# Fitting a minibinder to an MMB_0454 family protein

The target is an MMB_0454 family protein from Mycoplasmatota, possibly a single domain of it. Its binding site combines a helical surface with the exposed edge of a β-strand.

Target sequence: MNYVIVNYGLNQVYTVYKQAFIQTIKAVFSKNPNVKLENNIEIKFNSTNTNISMILSFFTIENKKDFTTIFNNLINSLKETINLLIGTEPENISLLYKGKIANKKN

Starting binder, 79 residues: NEEEESEEERERRRREVIEAALQLLLAALQQEKDQKTDVTIEMEIDDPEMAEIAEELVKEYGTPLKIIPRPKDEEEKKN

Computed backbone of the complex, before any changes:
Amino acid sequence: MNYVIVNYGLNQVYTVYKQAFIQTIKAVFSKNPNVKLENNIEIKFNSTNTNISMILSFFTIENKKDFTTIFNNLINSLKETINLLIGTEPENISLLYKGKIANKKN
Amino acid sequence: NEEEESEEERERRRREVIEAALQLLLAALQQEKDQKTDVTIEMEIDDPEMAEIAEELVKEYGTPLKIIPRPKDEEEKKN
């Protein structure tokens, strides 16, 4: 129920559990200085256990970058990291933008 | 204790919310046209008045972005 089964050849399969998806999504956000993930990742598995959808809430960190660029880069990073993990892009990405937060750690 | 914003501060916050909503709308429109992946973009707005303003703006562009007003202690009831 909380996994994807990946076929990668001649009767070989492996299983990707929910925690792996959570870890790789967190990594996308930790590598991106323009966004911060709210610690509430929802992963949905499709009925055939071949793919996922994700529901994420996040903030932007106050900076001078264009929001459109930030969001498109985030979406593309999420697609790429899932593709590396299961060989296909996710079925759905739902992003809830919760606002800006200040970058005040100086 | 809650401070009341000046009119200048309120107008600045209004402009920031509108700008963010427009940029999110643009991102949603770009994603809508292309993908193996279905992308949904939503924006949460704490202030109900500003949420209404943002919803009005987004509605003019065919609503590929959804504005989410933050519910306080609203119980989910459906009749």

The binder's first helix lies against target Phe67, Phe71 and Ile75, while its first strand pairs with the target backbone from Glu91 to Tyr97. All structures and outcomes here are model predictions, unverified by measurement. Each mutant is made from, and compared with, the parent, meaning the best binder so far.

## 1. Positions 39 and 41

With tyrosine in place of Val39 and glutamine in place of Ile41, both in the binder's strand, the mutant scores far below the parent. Val39 rests on target Ile75 and Ile41 grazes Leu95, but the mutant has no reliable placement. Added bulk or polarity may disturb this hydrophobic patch.

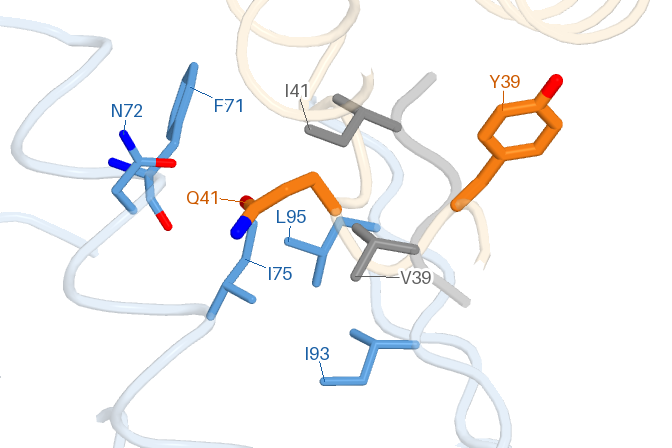
Tyr39 and Gln41, overlaid on the parent's pose near target Ile75 and Leu95, with old side chains gray, new ones orange and target residues blue. Dashes in these pictures mark polar contacts in a single prediction; the discussion ignores those that don't recur across predictions.

## 2. Positions 38 and 70

Tyrosine in place of strand residue Asp38, with methionine in place of loop residue Arg70, scores below the parent. Asp38 pairs through its backbone with target Glu91 and Ile93, and Arg70 sits near the like-charged target Lys98. Removing that repulsion might seem helpful, but the mutant's position is too uncertain to interpret.

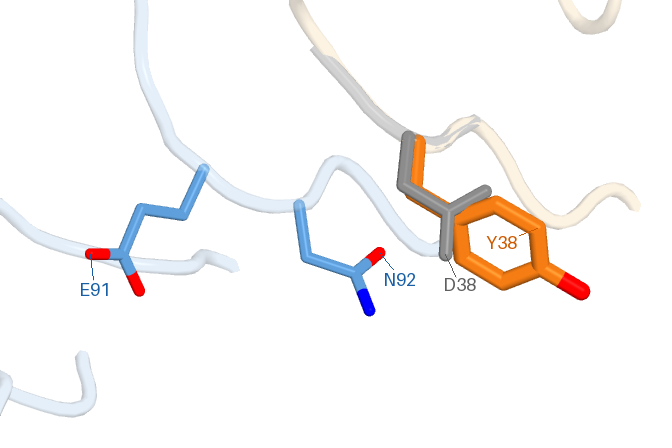
Tyrosine in place of Asp38, beside target Glu91 and Asn92.

## 3. Positions 38 and 40

Lysine in place of Asp38 and asparagine in place of Thr40, both in the strand, score above the parent. Position 38 loses a backbone hydrogen bond to target Asn92, but strand pairing persists and the Asn40 amide adds bonds to Asn92 and Ser94. These bonds may help, as may a positive charge near target Glu91. Both changes are carried forward.

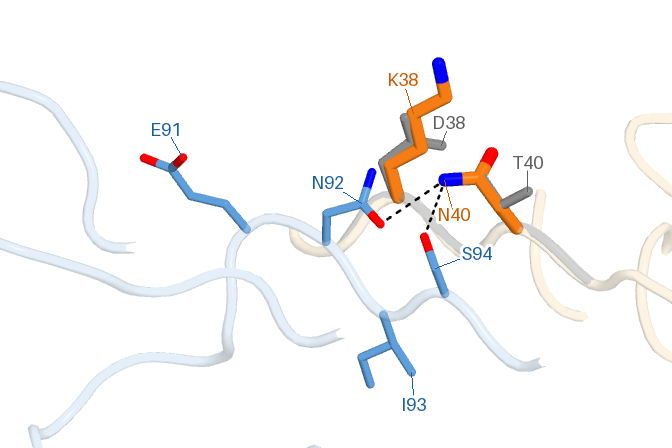
Lys38 and Asn40 with target Glu91, Asn92, Ile93 and Ser94.

## 4. Positions 23 and 44

This mutant has phenylalanine in place of helix residue Gln23 and aspartate in place of strand residue Glu44, and it scores far below the parent. Gln23 hydrogen-bonds to the backbone of target Phe67, and Glu44 leans on Lys98. The model cannot place the mutant reliably. The ring may crowd the helices, or aspartate, a poor strand former, may loosen the pairing.

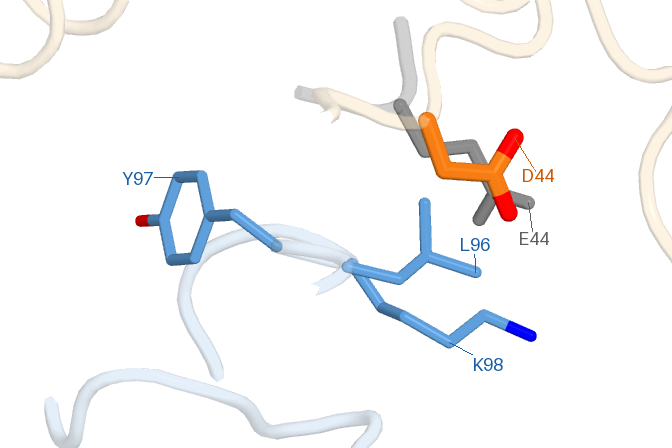
Aspartate in place of Glu44, near target Leu96, Tyr97 and Lys98.

## 5. Position 44

Valine in place of Glu44 scores above the parent. The position keeps its backbone pairing with target Tyr97 and its contact with Lys98, and now also touches Leu96, although binder Ile41 loses contact with target Phe71. A hydrophobic, β-branched side chain probably suits both the strand and the neighboring leucine. Val44 is kept.

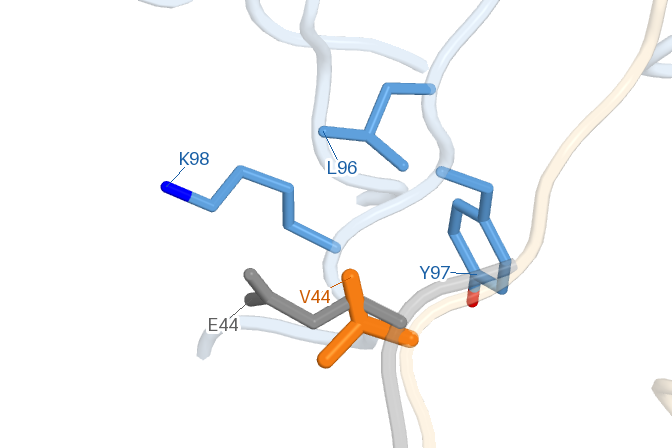
Valine in place of Glu44, with target Leu96, Tyr97 and Lys98.

## 6. Positions 16 and 23

With valine in place of Glu16 and alanine in place of Gln23, both in the first helix, the mutant scores above the parent. Position 16 trades a salt bridge with target Lys100 for contact with Phe67. Position 23 gives up its hydrogen bonds but adds Phe71 to its contacts with Phe67 and Thr68, and binder Glu19 also reaches Phe67. Closer nonpolar packing seems to outweigh the lost polar bonds. Both changes join the parent.

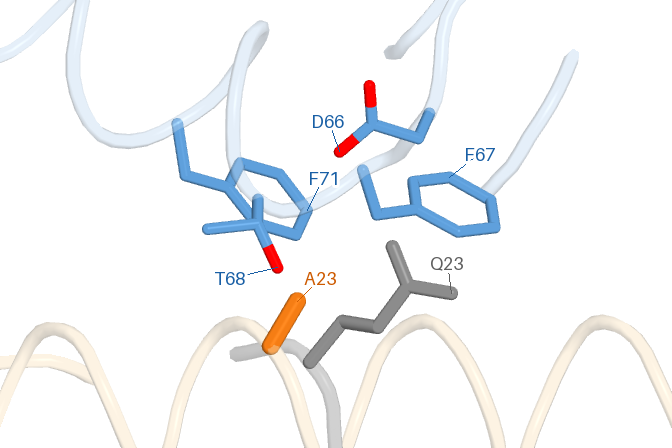
Alanine in place of Gln23, facing target Phe67, Thr68 and Phe71.

## 7. Positions 31 and 42

Asparagine in place of helix residue Gln31, with glycine in place of strand residue Glu42, scores far below the parent. The shorter Asn31 still bonds to target Lys79 but misses Ile75. Gly42 keeps its backbone pairing but loses target Leu96, and the bond from binder Asn40 to target Ser94 disappears. Glycine's flexibility may weaken the strand.

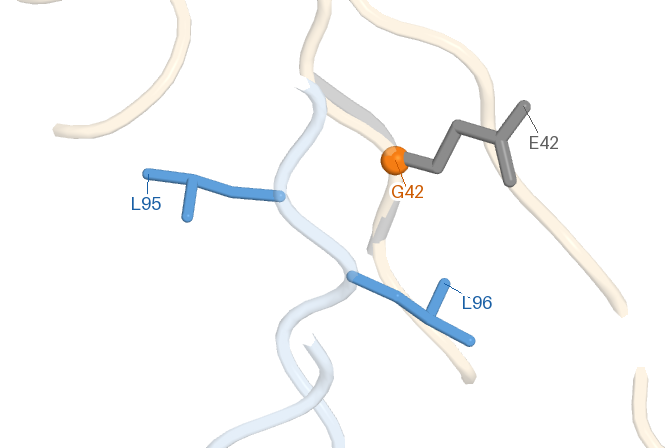
Glycine in place of Glu42, opposite target Leu95 and Leu96.

## 8. Positions 58 and 70

Isoleucine in place of both Val58, in the second helix, and Arg70, in a loop, scores far below the parent. Neither position touches the target consistently before or after. Binder Asn40 loses its bond to target Ser94, but the contacts do not explain so large a drop.

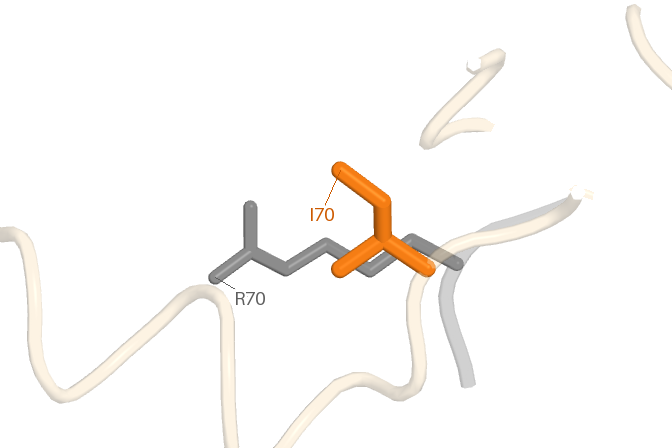
Isoleucine in place of Arg70, with no target residue close enough to draw.

## 9. Positions 27 and 42

A mutant with isoleucine in place of helix residue Ala27 and alanine in place of Glu42 scores about level with the parent. Ile27 settles against target Phe71 and Asn72, where alanine only brushed the surface. Ala42 stays paired but loses target Leu96. Gain and loss may cancel, or both may matter little. Neither change is kept.

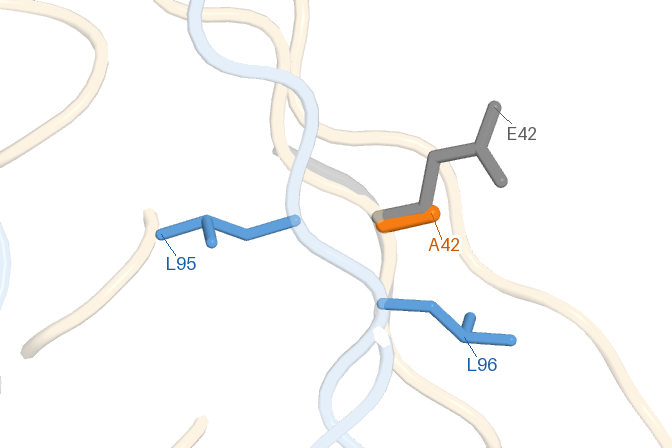
Alanine in place of Glu42, opposite target Leu95 and Leu96.

## 10. Positions 24 and 43

Tyrosine in place of helix residue Leu24 and leucine in place of strand residue Met43 score far below the parent. Both original residues lie against target Tyr97, and Leu24 also meets Phe71. No dependable arrangement emerges for the mutant, perhaps because this aromatic cluster is sensitive to shape.

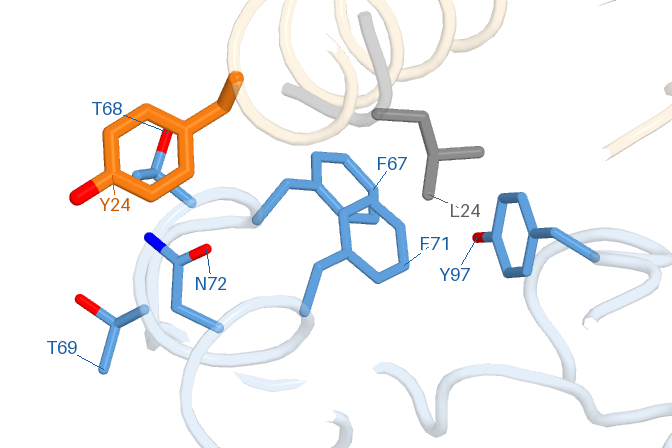
Tyrosine in place of Leu24, overlaid on the parent's pose near target Phe67, Phe71 and Tyr97.

## 11. Positions 24 and 36

With lysine in place of Leu24 and arginine in place of loop residue Lys36, the mutant scores far below the parent. Lys24 leaves target Phe71 and Tyr97, and Arg36 only grazes Glu91, where lysine rested on Glu89. The binder shifts, and its Val16 and Ala20 come off target Phe67. A charge in the hydrophobic center is a plausible cause.

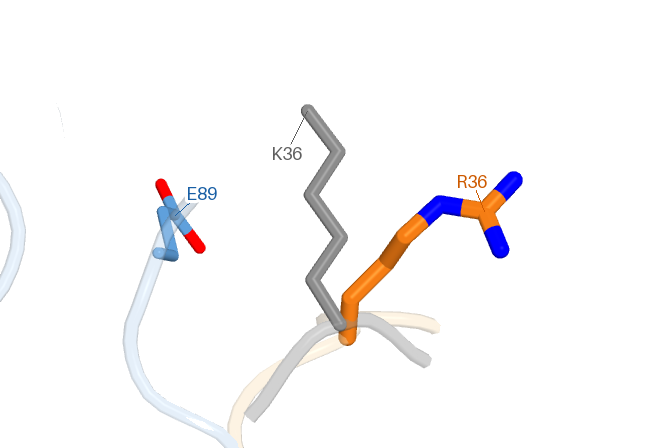
Arginine in place of Lys36, near target Glu89.

## 12. Position 25

Glutamine in place of Leu25, in the first helix, scores far below the parent. Neither side chain makes lasting contact with the target, yet binder Asp34 loses its salt bridge to target Lys79 and binder Asn40 its bond to Ser94. The effect appears indirect, and leucine may support the binder's own fold.

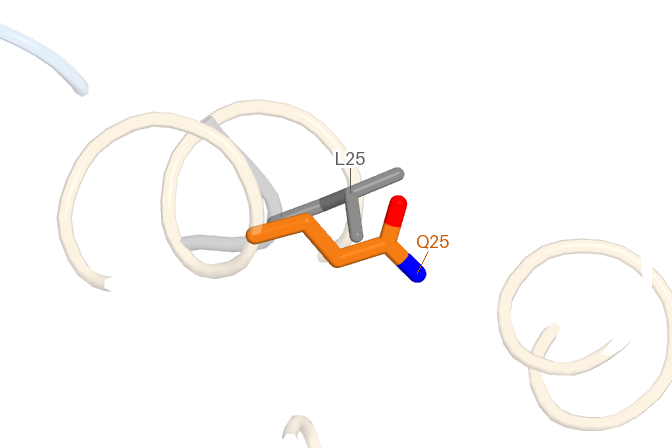
Glutamine in place of Leu25, with no target residue in drawing range.

## 13. Positions 31 and 37

Tryptophan in place of Gln31, with serine in place of loop residue Thr37, scores far below the parent. Trp31 covers target Ile75, Asn76 and Lys79, exchanging a hydrogen bond with Lys79 for one with Asn72. Ser37 bonds to Lys79 and still to the Pro90 backbone, but loses threonine's bond to Glu89 and its packing on Lys79, Pro90, Asn92 and Ile93. The missing methyl group may matter, though the ring could also be responsible.

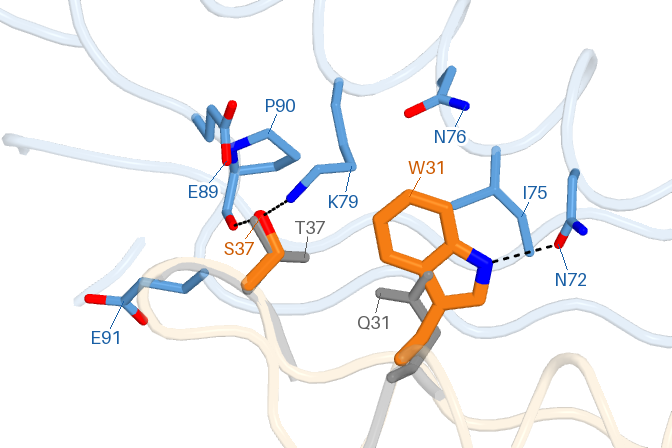
Trp31 and Ser37 with target Asn72, Ile75, Lys79, Glu89 and Pro90.

## 14. Positions 38 and 42

The strand changes leucine in place of Lys38 and lysine in place of Glu42 score far below the parent. Both positions keep their backbone pairing, and Lys42 still touches target Leu96. Binder Asn40 again loses its bond to target Ser94, but the contacts otherwise offer little explanation.

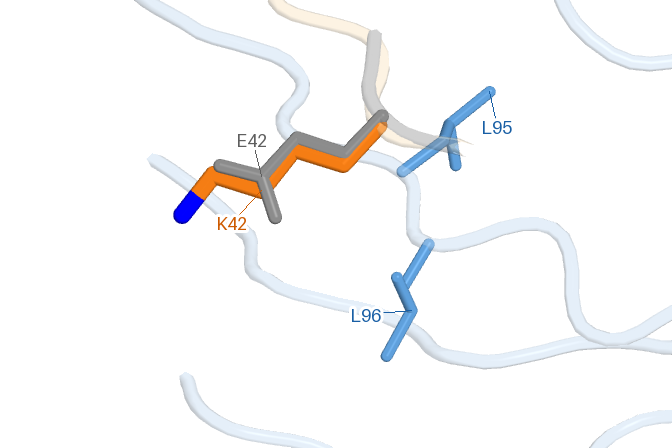
Lysine in place of Glu42, beside target Leu95 and Leu96.

## 15. Positions 26 and 31

With glutamine in place of Leu26 and leucine in place of Gln31, both in the first helix, the mutant scores far below the parent. Gln26 brushes target Thr68, where leucine had no regular contact. Leu31 keeps target Ile75 but cannot hydrogen-bond to Lys79, and binder Asn40 lets go of target Ser94. Position 31 may need both reach and a polar tip.

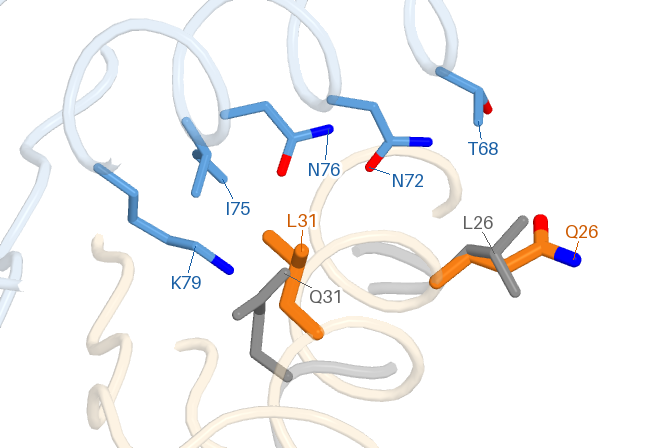
Gln26 and Leu31 with target Thr68, Ile75 and Lys79.

## 16. Positions 20 and 36

Methionine in place of helix residue Ala20 and histidine in place of Lys36 score far below the parent. Met20 keeps target Phe67 but swaps Phe71 for Tyr97, while binder Val16 loses Phe67. His36 only skims the target loop that lysine rested on. The longer methionine may wedge the helices apart.

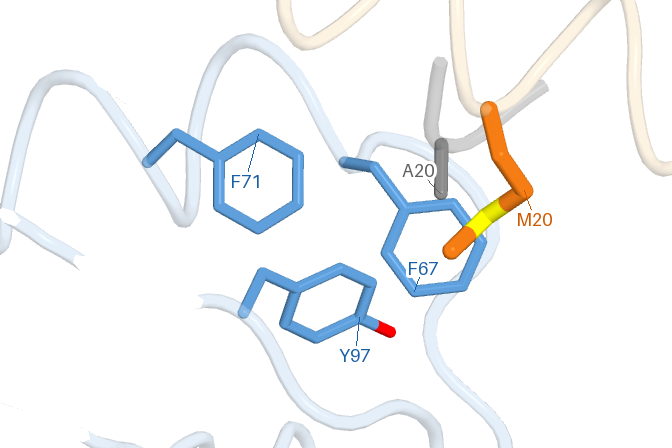
Methionine in place of Ala20, among target Phe67, Phe71 and Tyr97.

## What the target wants from a binder

The best design is mutant 6, carrying Val16, Ala23, Lys38, Asn40 and Val44. It scores far above the starting binder, and its interface is predicted with confidence.

Final sequence: NEEEESEEERERRRRVVIEAALALLLAALQQEKDQKTKVNIEMVIDDPEMAEIAEELVKEYGTPLKIIPRPKDEEEKKN

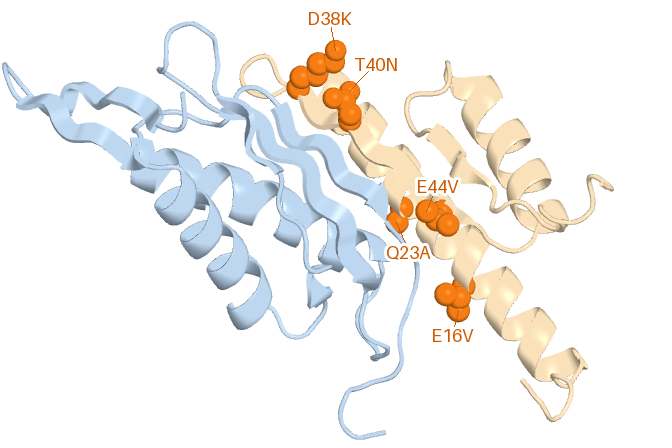
The final complex, with the target pale blue, the binder pale orange and the changed side chains as orange spheres.

Against target Phe67, Phe71 and Tyr97, the predictions favor a close nonpolar face: valine at binder position 16, alanines at 20 and 23, leucine at 24 and methionine at 43. Near target Ile75 and Lys79, they favor binder Val39 for packing, with Gln31 and Thr37 supplying both packing and hydrogen bonds.

Along the target's strand edge, they favor unbroken backbone pairing through binder Lys38, Asn40, Glu42 and Val44, with an amide at 40 for target Asn92 and Ser94 and a branched hydrophobic group at 44 for Leu96.

They argue against bulk at 20, 23 and 39, a charge or ring at 24, glycine in the strand, and a polar residue at 25, even though that position lies outside the interface. Most changes come in pairs, so only the preferences at 25 and 44 rest on single changes.